Client: Which surface of the target, a PqqD family protein from Lachnospiraceae, does this minibinder cover?

The target sequence is: MRLKKEFMIREVAGQDVIVATGKEAMKYNGLLTVSPVGRFLLENYQNTQGIAELIQMVLDEFEVDRETAEKDTVGFTNTMLEHGFIEMDDPEKGW

The starting binder is: SPRSRFSRRIDAEPSPGAPPGAIASMRLIPLDPPGLRAQARFIEVGARVDALRRRGDPVPDDLLRAARRAHRDLARALRRGRRRLAQ

Consultant: It lies along the target's strand from Gly30 to Val34. Binder helices cover the neighboring strands around Arg10, Val12 and Val19, and a binder loop meets the helices carrying Val37 and Asp72. The structures and binding effects here are plausible, but they are all predictions, not measurements.

Client: Binder Ile29 pairs backbones with target Leu31, and binder Leu78 packs on target Val12, Gln15 and Leu31. Does Ile29Lys+Leu78Met improve binding?

Consultant: No, predicted binding is far worse, and no reliable pose emerges. A charge beside a hydrophobic patch may be costly, but the two mutations can't be separated.

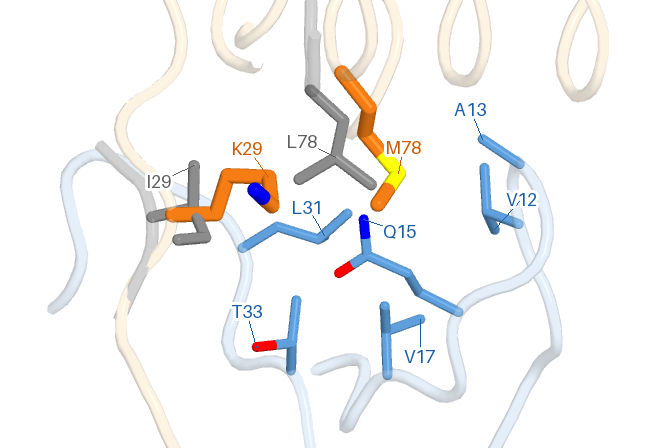
Ile29Lys+Leu78Met near target Val12, Gln15 and Leu31, with old side chains gray, new ones orange and target residues blue. The close-ups each come from a single predicted structure, whose polar contacts are dashed; a bond that most other predictions lack is treated as absent in the text.

Client: Binder Arg9 hydrogen-bonds to target Asp60's backbone and touches Glu61, while binder Ala22 grazes target Asp72. Would Arg9Lys+Ala22Ser be preferred over the starting design?

Consultant: No, neither is predicted to bind better. Lys9 only brushes target Glu63, and Ser22 still grazes Asp72, so the arginine's contacts seem dispensable.

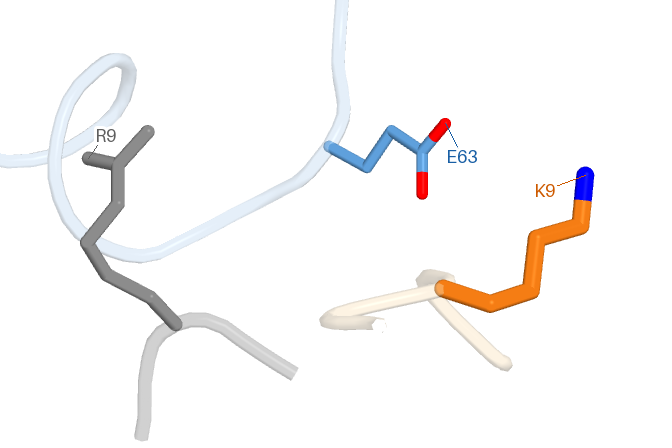
Arg9Lys near target Glu63, with the old binder overlaid on the new pose.

Client: Tell me whether Leu78Trp, replacing the leucine against target Val12, Gln15 and Leu31, leaves binding better or worse.

Consultant: Worse, as modelled. Trp78 trades Val12 for Ala13, and binder Gln39 and Ala75 lose their contacts. The large ring probably crowds this patch.

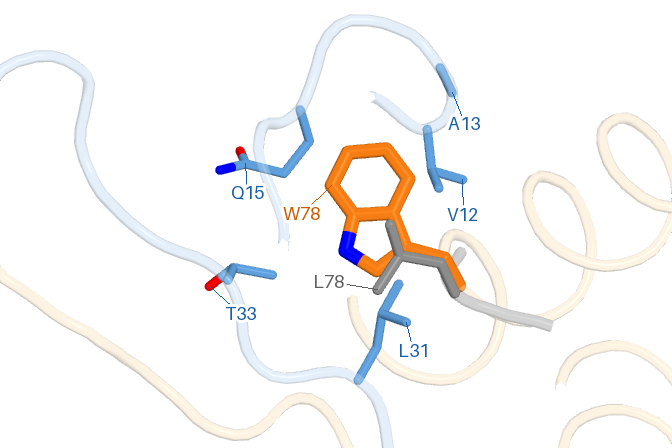
Leu78Trp beside target Val12, Ala13, Gln15 and Leu31.

Client: Binder Ile23 packs on target Val37, Val64, Thr68 and Asp72, and binder Leu36 on target Asn29. Does Ile23Tyr+Leu36Arg help?

Consultant: No, it's predicted to be roughly neutral. Tyr23 keeps the backbone hydrogen bonds to target Ser35 and Asp72 but packs only on Val64 and Thr68. Arg36 still meets Asn29. Backbone pairing is lost at binder Leu31 and gained at binder Ile10, perhaps evening out.

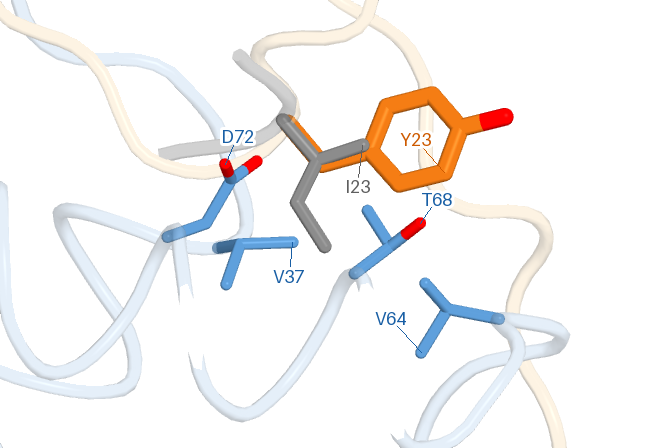
Ile23Tyr among target Val37, Val64, Thr68 and Asp72.

Client: Binder Pro16, in a loop, has no steady contact. Would Pro16Leu be preferred?

Consultant: Yes, it's expected to bind better and becomes the best design so far. The pose shifts and Leu16 reaches target Phe85. Leucine suits an aromatic neighbor, though removing proline's constraint may also matter.

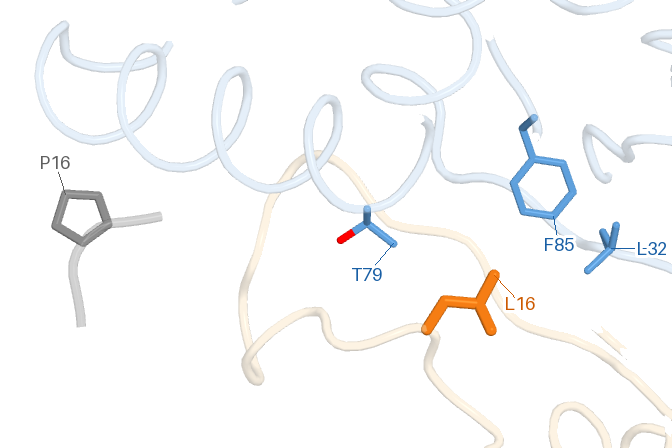
Pro16Leu near target Leu32, Thr79 and Phe85, with the old binder overlaid on the new pose.

Client: Binder Leu74 rests on target Val12 and Leu31. With Leu16 in place, is Leu74Phe better or worse?

Consultant: Far worse, by prediction. Phe74 touches the same residues, so the contacts don't explain it. The ring may fit poorly between helix and target.

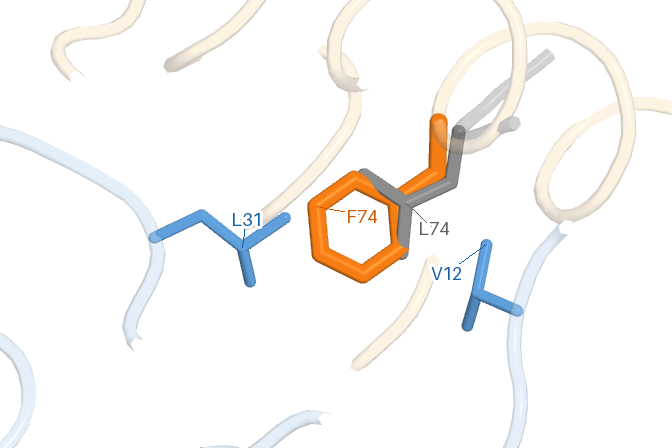
Leu74Phe against target Val12 and Leu31.

Client: Binder Arg27 pairs backbones with target Thr33, and binder Arg82 hydrogen-bonds to and packs on target Gln15. Does Arg27Gln+Arg82Met improve binding?

Consultant: Yes, in the predictions, and both carry forward. Gln27 keeps the pairing, and Met82 packs on Gln15 without the hydrogen bond. Binder Gln39 regains target Gly30 and Leu31, and binder Ala75 regains target Ala13. The helices may seat better, but neither mutation alone gets the credit.

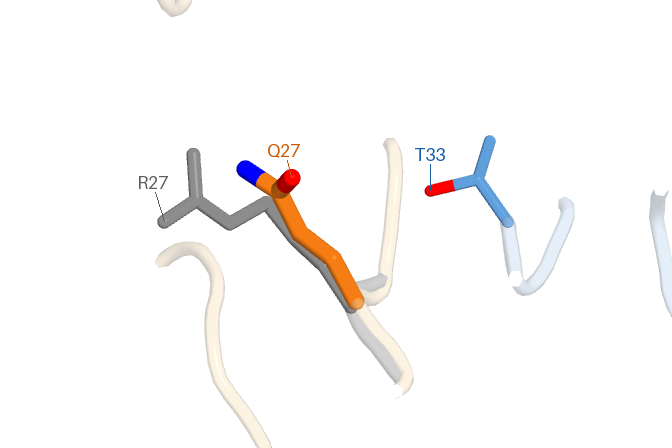
Arg27Gln beside target Thr33.

Client: Would Ile23Val, shortening the side chain against target Val37, Val64, Thr68 and Asp72, be preferred over the best design so far?

Consultant: No, they're computed to be about equal. The pose shifts, and Val23 keeps only its backbone bond to target Ser35. New packing by binder Ala22 and Met26 may compensate.

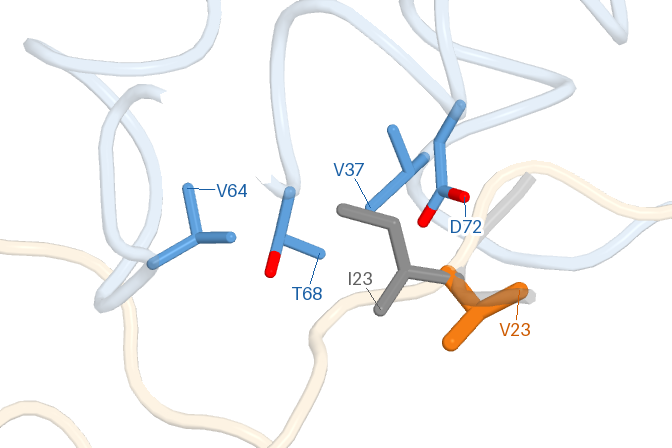
Ile23Val near target Val37, Val64, Thr68 and Asp72.

Client: Binder Ala24 touches target Val37 and Phe76, and binder Met82 touches target Gln15. Tell me how Ala24Pro+Met82Leu compares.

Consultant: Predicted binding is worse. Pro24 adds target Leu41 and Asp72, but the pose moves, binder Ile23 loses packing, and Leu82 hardly reaches Gln15. A stiffer loop or the shorter leucine could be responsible.

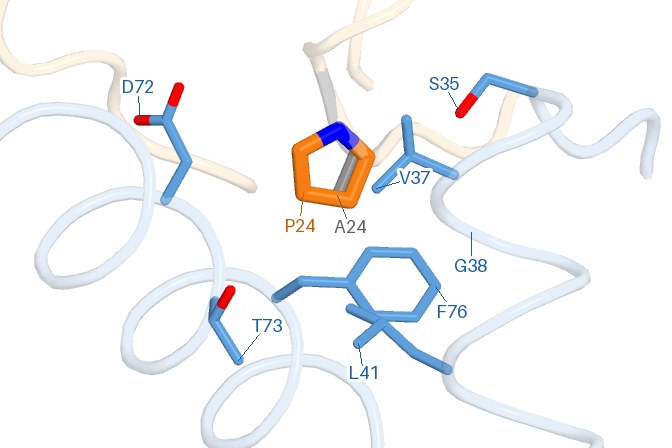
Ala24Pro among target Val37, Leu41, Asp72 and Phe76.

Client: Binder Arg5 makes no lasting contact. Does Arg5Leu improve binding?

Consultant: No, it's modelled as roughly neutral. Leu5 doesn't settle on the target either, which probably explains why.

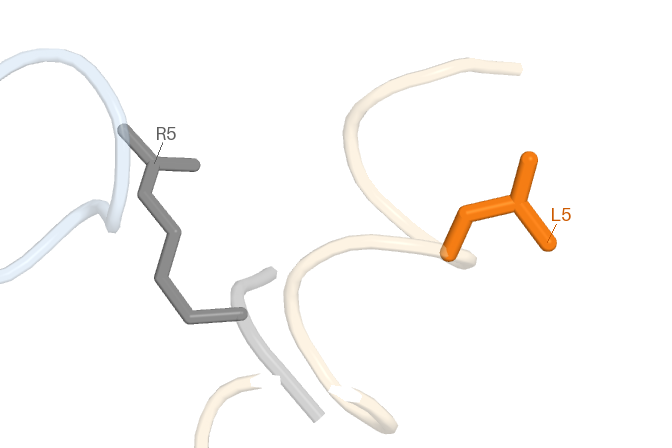
Arg5Leu, with the old binder overlaid on the new pose and no target residue close enough to draw.

Client: Binder Met26 packs on target Ile18, Leu32, Phe76, Met80 and Phe85, and binder Gln27 pairs with target Thr33. Would Met26His+Gln27Ile be preferred?

Consultant: No, the best design so far is predicted to bind far better. The pose shifts, and His26 touches only Leu32, Thr79 and Met80. Ile27 keeps the pairing, so I suspect the polar ring in a hydrophobic pocket, though it isn't isolated.

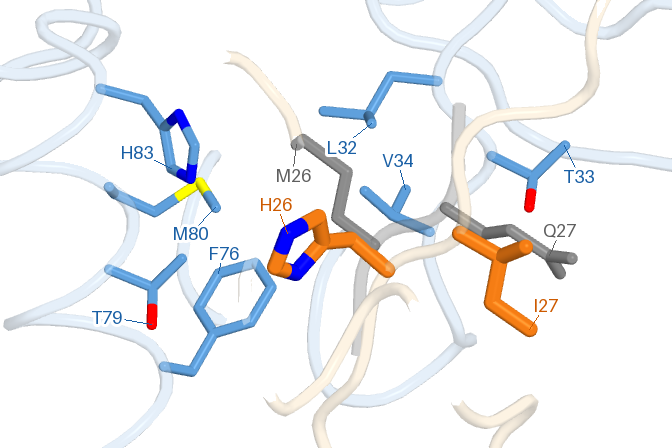
Met26His+Gln27Ile near target Leu32, Thr33, Phe76 and Met80.

Client: Binder Phe42 lies on target Arg10, and binder Leu74 on target Val12 and Leu31. Does Phe42Pro+Leu74Ile leave binding better or worse?

Consultant: Far worse, as computed. Pro42 loses contact, Ile74 keeps only Leu31, and binder Gln39 and His71 lose hydrogen bonds. Proline may disrupt its helix, and isoleucine's branching may fit badly.

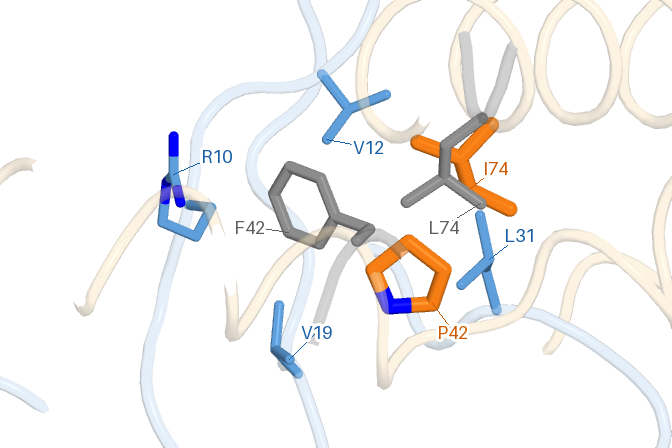
Phe42Pro+Leu74Ile near target Arg10, Val12 and Leu31.

Client: Binder Ile29 pairs with target Leu31 and now packs on Thr33, while binder Leu74 covers target Val12 and Leu31. Does Ile29Ser+Leu74Phe help?

Consultant: No, predicted binding is far worse, with no dependable pose. Phe74 alone was already very costly, so serine's share is unclear.

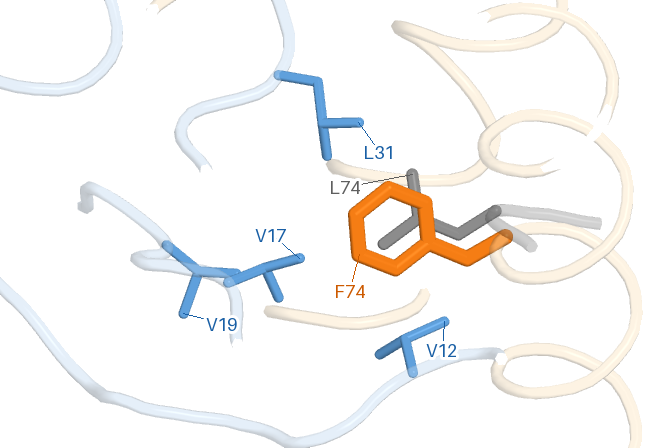
Leu74Phe near target Val12, Val17, Val19 and Leu31.

Client: Binder Met26 occupies the pocket by target Leu32 and Met80. Binder Gln39 touches target Leu31 and hydrogen-bonds to Gly30's backbone. Would Met26Val+Gln39Arg be preferred?

Consultant: Yes, it's predicted to bind better and becomes the best design so far. Val26 touches just Leu32 and Met80, but stays hydrophobic and suits a strand. Arg39 packs on target Val19 and Leu31 and hydrogen-bonds to the backbones of Ala25, Tyr28 and Gly30. Arginine's reach and multiple donors plausibly help, though either mutation could contribute.

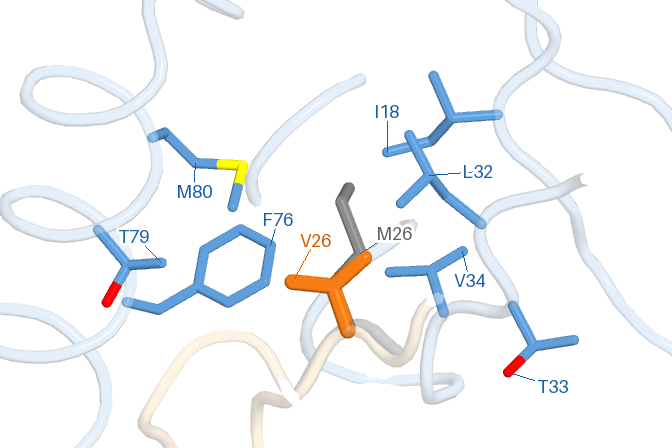
Met26Val near target Ile18, Leu32, Phe76 and Met80.

Client: Binder Ile23 still rests on target Val37, Val64, Thr68 and Asp72. Tell me whether Ile23Asn is better or worse.

Consultant: Neither; modelled binding looks about equal. Asn23 retains only the backbone bond to target Ser35, and binder Leu16 leaves target Phe85 while other contacts form. Packing at position 23 appears optional.

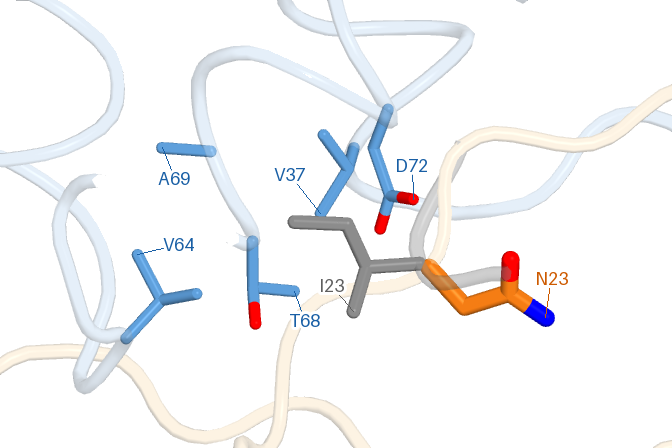
Ile23Asn near target Val37, Val64, Thr68 and Asp72.

Client: Binder Arg5 has no steady partner, and binder Gln27 pairs with target Thr33. Does Arg5Leu+Gln27Val improve binding?

Consultant: No, it's expected to be roughly neutral. Leu5 stays unengaged, and Val27 keeps the pairing, which needs only its backbone. That adds to the suspicion of His26 in the earlier mutant.

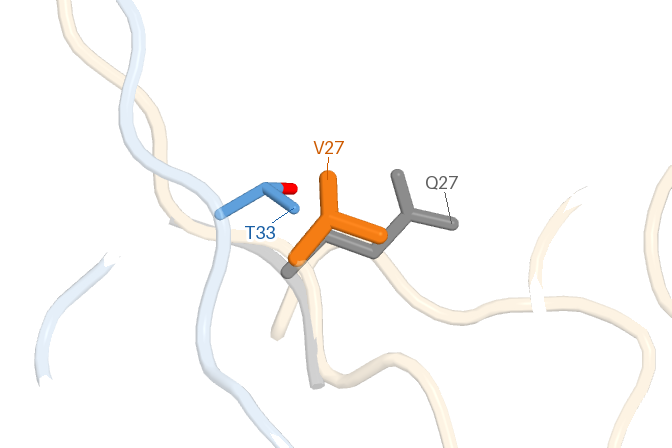
Gln27Val beside target Thr33.

Client: Binder Ile23 meets target Val37, Val64, Thr68 and Asp72, and binder Ser25 pairs backbones with target Ser35. Would Ile23Leu+Ser25Glu be preferred?

Consultant: No, the predictions favor neither. Leu23 loses only Thr68, and both positions keep their backbone bonds, which probably matter more than these side chains.

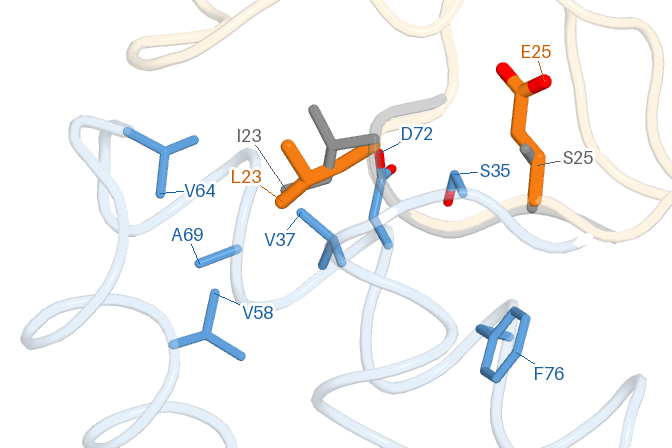
Ile23Leu+Ser25Glu near target Ser35, Val37, Val64 and Asp72.

Client: Binder Arg39 bonds to the backbones of target Ala25, Tyr28 and Gly30, and binder Phe42 lies on target Arg10. Is Arg39Phe+Phe42Leu better or worse?

Consultant: Far worse, by prediction. Phe39 still packs on target Val19 and Leu31 but can't make those hydrogen bonds. Leu42 leaves Arg10 and only grazes target Val12. Both losses may count, since aromatic rings stack well on arginine.

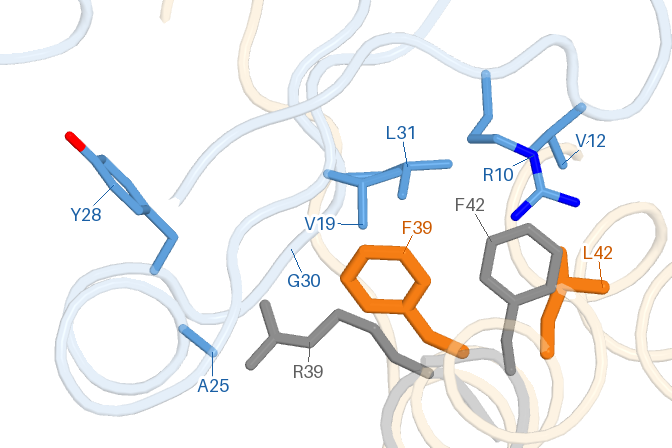
Arg39Phe+Phe42Leu near target Arg10, Ala25, Tyr28 and Gly30.

Client: Binder Ile29 contacts target Leu31 and Thr33, and binder Leu74 contacts target Val12 and Leu31. Does Ile29Phe+Leu74Met improve binding?

Consultant: No, computed binding is far worse. Phe29 keeps its contacts, while Met74 loses Leu31. That fits a need for leucine's shape at 74, though Phe29 may share the blame.

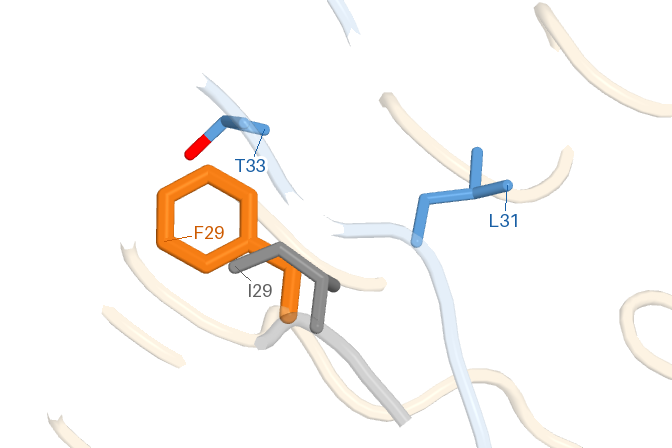
Ile29Phe beside target Leu31 and Thr33.

Client: Which design comes out best overall?

Consultant: The one carrying Pro16Leu+Met26Val+Arg27Gln+Gln39Arg+Arg82Met, predicted to bind far better than the start, with a confidently modelled interface.

Its sequence is: SPRSRFSRRIDAEPSLGAPPGAIASVQLIPLDPPGLRARARFIEVGARVDALRRRGDPVPDDLLRAARRAHRDLARALRRGMRRLAQ

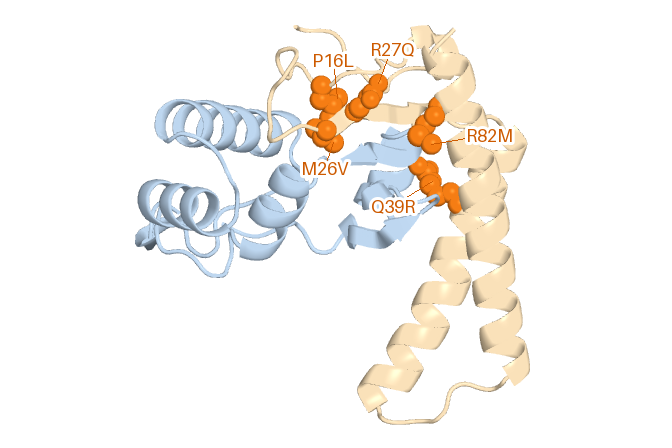
The whole final complex, with the target pale blue, the binder pale orange and side chains that differ from the start as orange spheres.

Client: So what does this target want from a binder?

Consultant: The predictions favor backbone pairing from binder positions 25, 27, 29 and 31 to target Ser35, Thr33, Leu31 and Asn29, flanked by well-fitted hydrophobic side chains. On one side, binder Leu74 and Leu78 cover target Val12 and Leu31. On the other, binder Val26 meets target Leu32 and Met80, and binder Leu16 reaches target Phe85.

They also favor binder Arg39 donating hydrogen bonds to the target's backbone, binder Phe42 against target Arg10, and binder Met82 on target Gln15, although these were changed only in pairs. Binder positions 5, 23, 25 and 27 look tolerant.

They disfavor large rings at binder positions 74 and 78 and, less certainly, histidine at 26 or proline at 24 or 42. Every mutant replacing binder Ile29 fares far worse in the predictions, though always with a second mutation, so keeping it is the cautious choice.